Researcher: The target is glyoxal reductase from Bacteroides fragilis, in a sequence that may be only one domain of it. The binder is a nanobody.
Target: MPQLGVGTSTLKETAAECVKHAIGLGYRLVDAAQGYDNEAEVWYGIKESGIGRSEVFIISKVSPDAVRSGKVRESLDRTIEASGGTYVDLMLIHWPVARKVKGRWRIMEKYVDVGKIRAIGVSNFNPHHVDELLAYARIKPVVNQIKIHPYMEHQEVVGNTFAKGIQVQ
Starting binder: QVQLAETGGGLVQPGGARTLSCAASESDFDFIRMGWYRQAPGKPRELVAEIFYNGNSFYGDSLKGRFTISRDNAANTVNLQMNNLAPEDTALYYCNALVLYGSYLLRYWGQGTQVTVSS
Where does this binder sit, and what holds it there?

Modeller: Numbers run straight along each chain as shown. The three binding loops, CDR1 to CDR3, all take part. In CDR1, I32 packs on the target's V142. In CDR2, E50 forms a salt bridge with the target's R118, though the target's D89, also negative, is close by. F52 lies against the target's F57, R118 and A119, N54 against V142, and F58 against R118. In CDR3, L98, L100 and L105 cover a greasy patch made by the target's L29, F57 and I59. The site is therefore hydrophobic strands edged with charge. Every structure here is a model, and whether a replacement helps, hurts or leaves binding alone is likewise a computed judgement, not a measurement.

Researcher: Take F29G + Y108F, one replacement in CDR1 and one in CDR3. How does this mutant compare with the starting sequence?

Modeller: Predicted affinity decreases sharply, so the starting sequence remains the parent sequence. Neither F29 nor Y108 has a steady contact with the target, and the mutant has no reliable modelled placement. The contacts don't explain the drop, and the two replacements can't be separated.

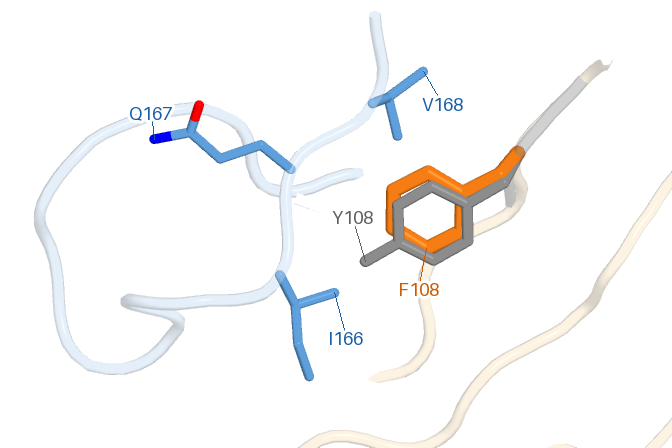
Close-up of Y108F laid onto the earlier pose, with the old side chain gray, the new one orange and the target's I166, Q167 and V168 blue. Each close-up shows one of several predicted models, with close polar atoms joined by dashes; some don't hold up in repeat predictions, and the text doesn't count them.

Researcher: Next is I32Y + S103A, in CDR1 and CDR3.

Modeller: This mutant also shows a large decrease in predicted affinity, and the parent sequence stands. I32 packs on the target's V142, while S103 only grazes the target's L29. No trustworthy pose emerges for the mutant. Tyrosine is bulkier and more polar than isoleucine, so it may suit the spot beside V142 poorly, but S103A came along too.

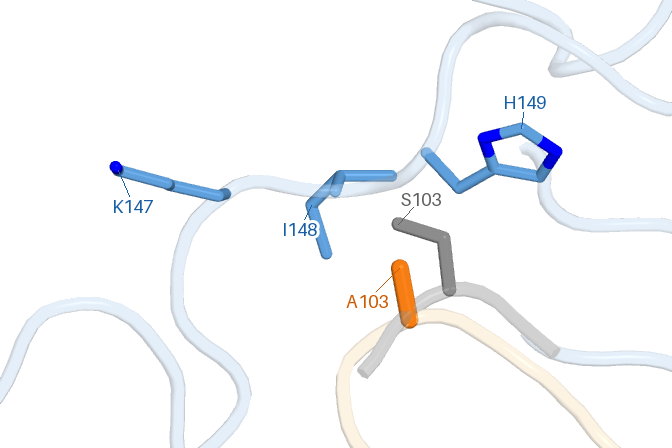
Close-up of S103A laid onto the earlier pose, with the target's K147, I148 and H149.

Researcher: What about Y53N + V99Y, in CDR2 and CDR3?

Modeller: Predicted affinity increases by a large margin, and this mutant becomes the parent sequence. Before, neither residue holds the target steadily. Now the N53 side chain hydrogen-bonds to the backbone of the target's V142 and G165 and packs on V142, while Y99 packs on the target's Q167. The binder also shifts in its pose. A small polar side chain probably suits exposed backbone at position 53, though the gain belongs to the pair.

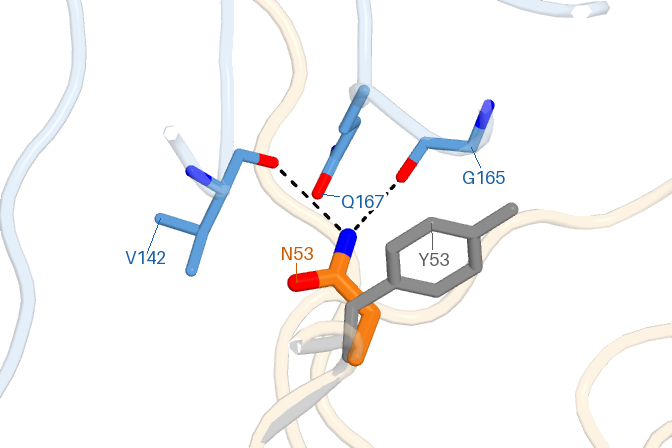
Close-up of Y53N, the old binder laid onto the new pose, with the target's V142, G165 and Q167.

Researcher: On that parent, how does I32L + Y104I do, in CDR1 and CDR3?

Modeller: Much worse: predicted affinity decreases strongly, and the replacements are dropped. In the new parent sequence, I32 packs on V142 and its backbone hydrogen-bonds to the target's Q167. L32 keeps the packing but loses that bond. Y104 moves from packing on the target's L4 to I104 packing on I148 and A163. Since leucine is as greasy as isoleucine, the lost backbone bond may matter more than hydrophobicity here.

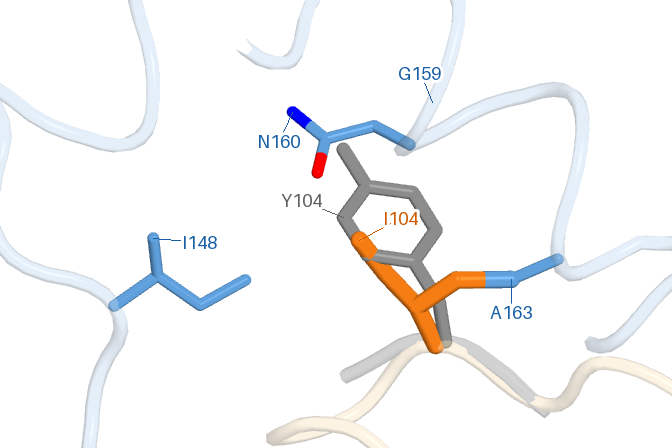
Close-up of Y104I, the old binder laid onto the new pose, with the target's I148, G159, N160 and A163.

Researcher: And I32G + L100G, again in CDR1 and CDR3?

Modeller: A steep decrease in predicted affinity; the parent sequence is unchanged. I32 has the contacts just described. L100 packs on the target's L29, I59 and Q169, with backbone hydrogen bonds to Q167 and Q169. The mutant can't be placed with confidence. Glycine has no side chain to cover greasy surface, which probably hurts at one or both positions.

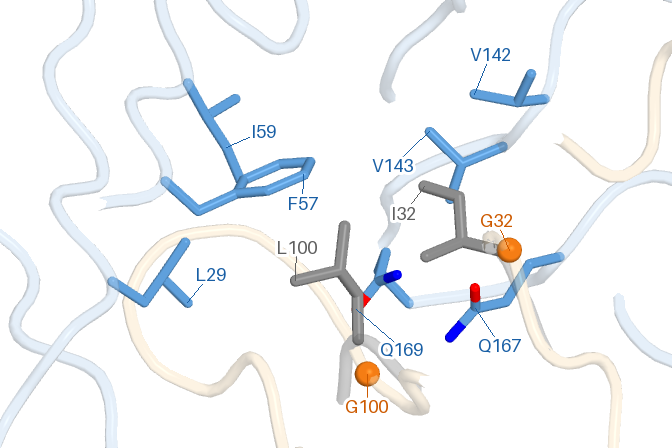
Close-up of L100G + I32G laid onto the earlier pose, with the target's L29, F57, I59, V142, V143, Q167 and Q169.

Researcher: R33I + L100R swaps a charged residue for a greasy one in CDR1 and does the reverse in CDR3. What follows?

Modeller: Predicted affinity again falls far, and neither replacement is kept. R33 makes only light contact with the target's F57 and D89, whereas L100 is well packed on L29, I59 and Q169. The model gives no dependable pose for the mutant. Positive charge is likely costly against the greasy L29 and I59, but R33I may contribute.

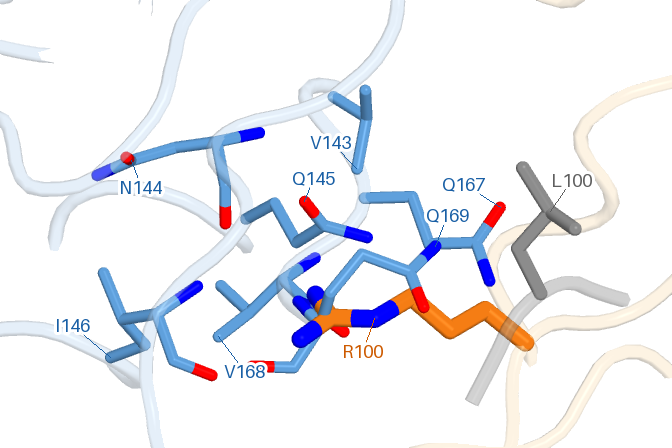
Close-up of L100R laid onto the earlier pose, with the target's V143, N144, Q145, I146, Q167, V168 and Q169.

Researcher: Does N53Y + Y101L, in CDR2 and CDR3, change the picture?

Modeller: Yes, for the worse: predicted affinity decreases plainly, though less than in the last few mutants. Y53 loses the side-chain hydrogen bonds to the backbone of V142 and G165 and only brushes V142. L101 gives up the light touches Y101 makes on the target's I148, Q167 and Q169. A new salt bridge between the binder's R45 and the target's E55 doesn't make up for this. The lost polar contacts at 53 are a likely cause, and the parent sequence stays.

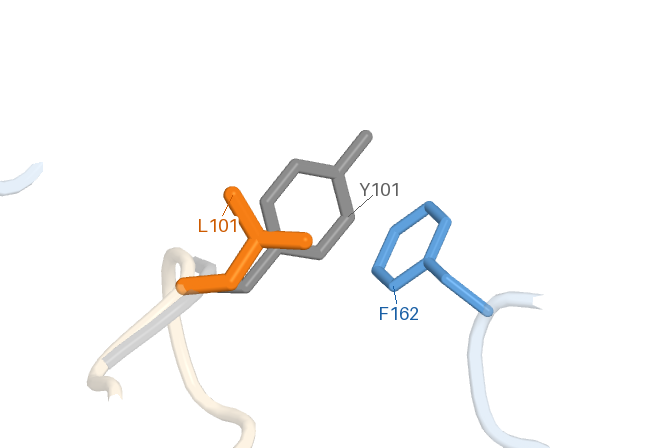
Close-up of Y101L, the old binder laid onto the new pose, with the target's F162.

Researcher: Now D30Y + N54I, in CDR1 and CDR2.

Modeller: Predicted affinity decreases, again plainly rather than drastically, so the parent sequence holds. D30 packs on the target's F162 and Q167 and its side chain hydrogen-bonds to the backbone of Q167; Y30 has no steady contact. I54 still packs on the target's K140 and V142 but loses N54's hydrogen bond to the backbone of K140. I32 leaves V142 for F57. R45 pairs with E55 and N56 bonds to the backbone of R118, yet the mutant still ranks lower. Isoleucine's side chain can't hydrogen-bond, which may be part of the cost.

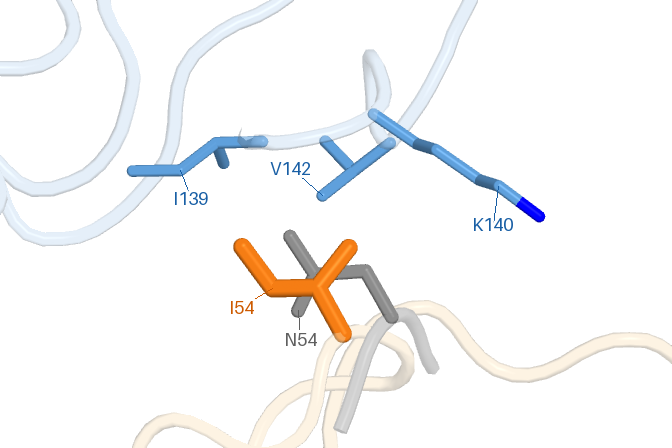
Close-up of N54I, with the target's I139, K140 and V142.

Researcher: How does F58S + Y108G fare, in CDR2 and CDR3?

Modeller: Badly, with a large decrease in predicted affinity and no confident placement. F58 packs on the target's R118, and serine is too small to offer the same surface. Y108 again has no steady contact, so its share in the loss is unclear. The parent sequence carries on.

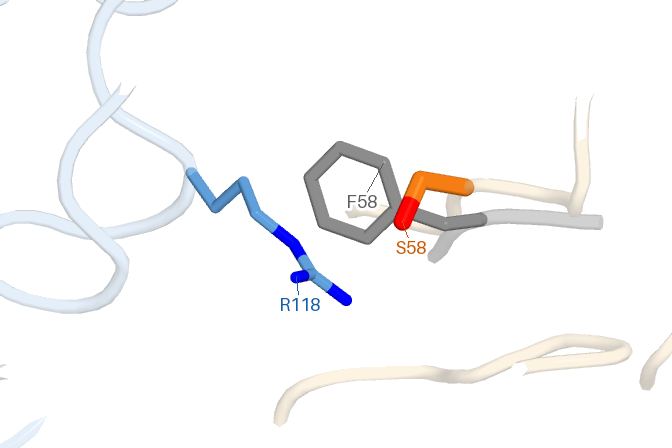
Close-up of F58S, with the target's R118.

Researcher: Three serines together in CDR2: F52S + N53S + N56S?

Modeller: Predicted affinity decreases greatly, and all three are discarded. F52 packs on the target's F57, R118, A119 and V142. N53 bonds to the backbone of V142 and G165, and N56 lightly touches V112, R118 and I139. The mutant has no credible pose. Losing the large aromatic ring at 52 is a plausible reason, but the three aren't tested apart.

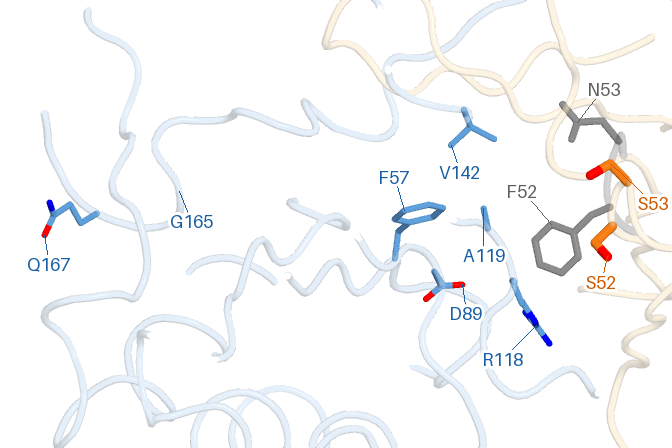
Close-up of F52S + N53S, with the target's F57, D89, R118, A119, V142, G165 and Q167.

Researcher: What does F29V + L106Y do, in CDR1 and CDR3?

Modeller: Predicted affinity increases clearly, and this mutant is the new parent sequence. Position 29 has no steady contact before or after, and position 106 packs on the target's P2 either way. What appears elsewhere is Y37 packing on the target's S54 and R45 pairing with E55. Those framework contacts may help, but the replaced residues' own contacts don't explain the gain.

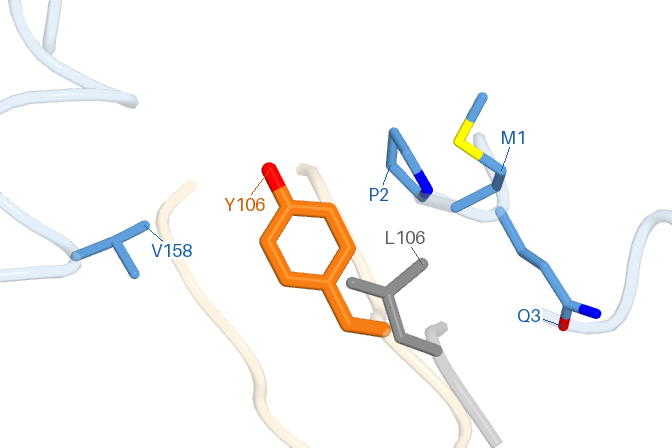
Close-up of L106Y, with the target's M1, P2, Q3 and V158.

Researcher: With that parent, what of F52L + F58R, both in CDR2?

Modeller: A severe decrease in predicted affinity; the parent sequence remains. L52 keeps A119 and V142 but loses F57 and R118. R58 still packs on R118, now with like charges close together. The pose shifts: I32 trades V142 for F57, R33 loses a salt bridge with D89, and Y37 loses a hydrogen bond to the backbone of S54. Repulsion between the two arginines is a likely contributor.

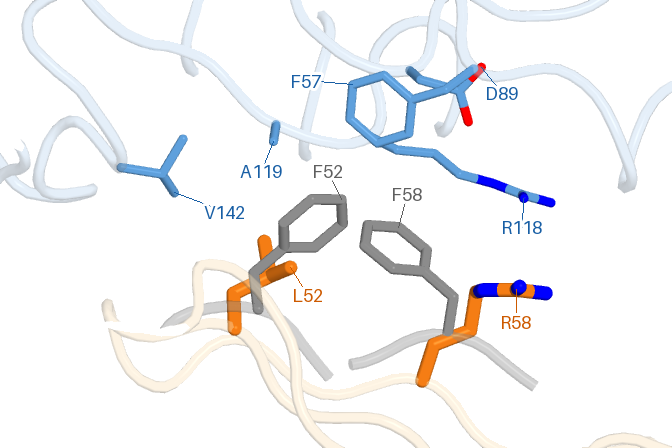
Close-up of F52L + F58R, with the target's F57, D89, R118, A119 and V142.

Researcher: And S27D + L100E + R107G, one in CDR1 and two in CDR3?

Modeller: Predicted affinity drops heavily, with no pose to rely on, and nothing is carried forward. S27 has no steady contact, L100 packs on the target's I59, and the R107 side chain hydrogen-bonds to the backbone of E55. A negative charge facing greasy I59 is probably unfavourable, though the R107 bond is at stake as well.

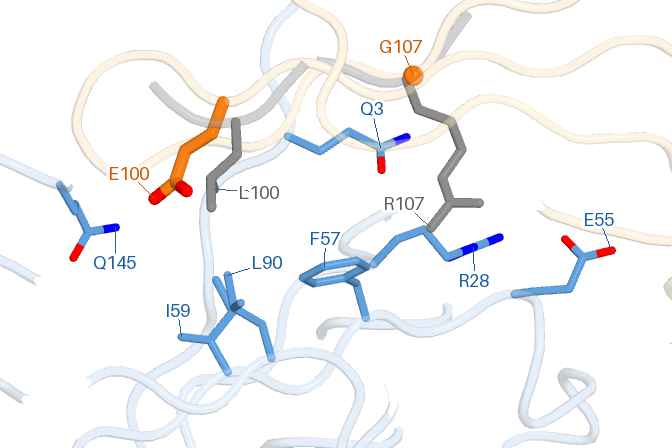
Close-up of R107G + L100E laid onto the earlier pose, with the target's Q3, R28, E55, F57, I59, L90 and Q145.

Researcher: L98P + G102F is next, both in CDR3.

Modeller: This mutant is far weaker by prediction, and the parent sequence stays. L98 packs on the target's F57, and the backbone of G102 hydrogen-bonds to Q145. No confident placement survives. Proline restricts the backbone and phenylalanine adds bulk, so either may disturb the loop.

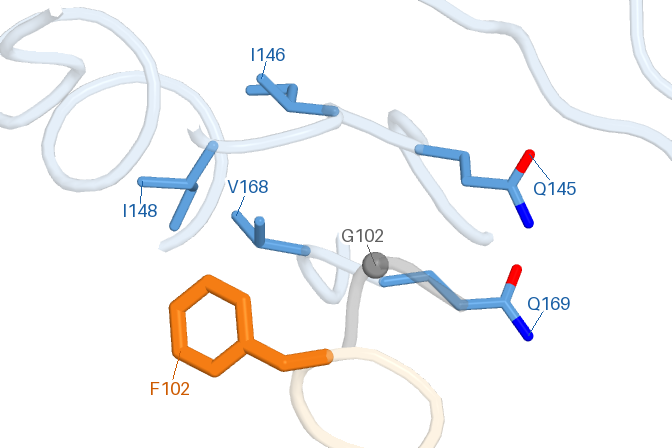
Close-up of G102F, with the target's Q145, I146, I148, V168 and Q169.

Researcher: How about F52V + Y101N, in CDR2 and CDR3?

Modeller: Predicted affinity decreases strongly, and both replacements are rejected. V52 merely skims R118, A119 and V142 and no longer reaches F57. N101 loses Y101's packing on the target's I148 and E153. As the pose shifts, N53 and N54 lose hydrogen bonds to the backbone of V142 and K140, and R33 comes near the like-charged R118. Valine is probably too small to fill the space of phenylalanine.

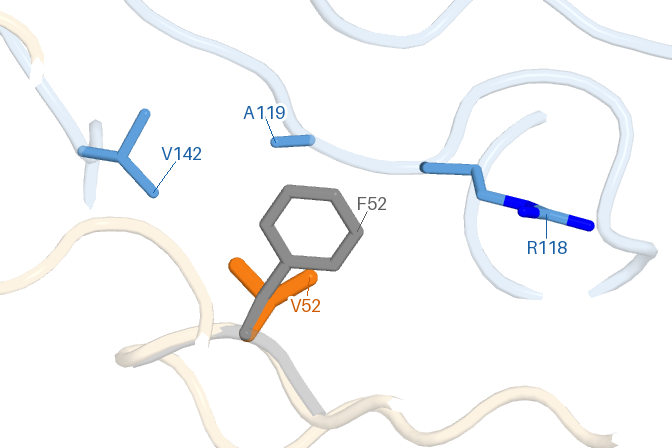
Close-up of F52V, the old binder laid onto the new pose, with the target's R118, A119 and V142.

Researcher: F58Y + Y104S + R107T covers CDR2 and CDR3. What is the result?

Modeller: Predicted affinity increases plainly, and the mutant replaces the parent sequence. Y58 keeps F58's packing on R118 and adds a side-chain hydrogen bond to the backbone of R118. S104 lightly touches the target's Q3, L4 and L29, while T107 loses R107's bond to the backbone of E55. Y37 now packs on E55 and L105 on R28. Tyrosine's added hydroxyl is a reasonable source of gain, but the three aren't separated.

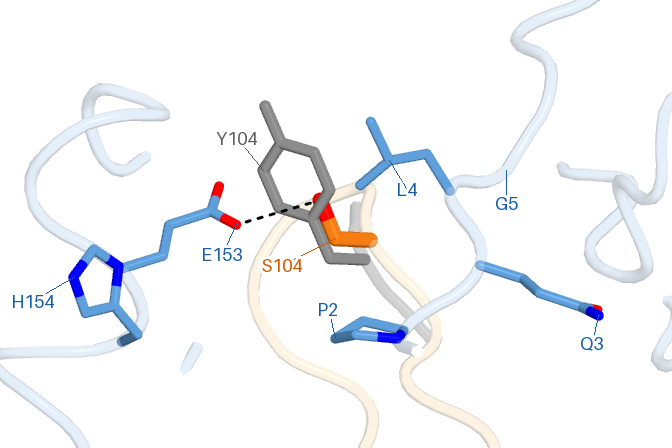
Close-up of Y104S, with the target's P2, Q3, L4, G5, E153 and H154.

Researcher: Which sequence is the best overall?

Modeller: That last mutant, whose predicted affinity is far above that of the starting sequence. It carries F29V, Y53N, F58Y, V99Y, Y104S, L106Y and R107T.
Final binder: QVQLAETGGGLVQPGGARTLSCAASESDVDFIRMGWYRQAPGKPRELVAEIFNNGNSYYGDSLKGRFTISRDNAANTVNLQMNNLAPEDTALYYCNALYLYGSSLYTYWGQGTQVTVSS

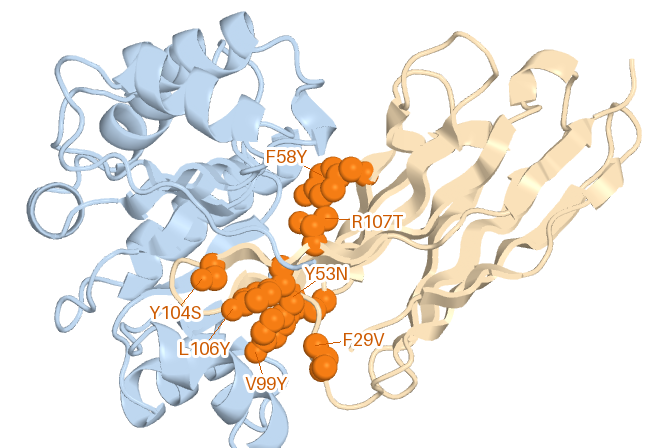
The whole final complex, target pale blue and binder pale orange, with the side chains that differ from the start as orange spheres.

Researcher: So what does this target want from a binder?

Modeller: The predictions favor a greasy, aromatic core with polar residues around it. Position 52 favors phenylalanine, spanning F57, R118, A119 and V142; leucine, valine and serine all appear in weaker mutants. Position 58 favors an aromatic ring on R118, perhaps best as tyrosine, and not serine or arginine. Asparagine suits 53 and 54, where it reaches the backbone of V142 and K140. Isoleucine is favored at 32, and leucine at 98 and 100; glycine or charge at 100 looks poor. Y101 and G102 also seem worth keeping. For charge, E50 meets R118, R33 meets D89 and R45 meets E55, though the R45 pair also occurs in weaker mutants and isn't enough alone. Y108 is best left alone, for reasons the contacts don't show. Nearly all of this comes from combined replacements, so each preference is a lead to test singly, not a settled rule.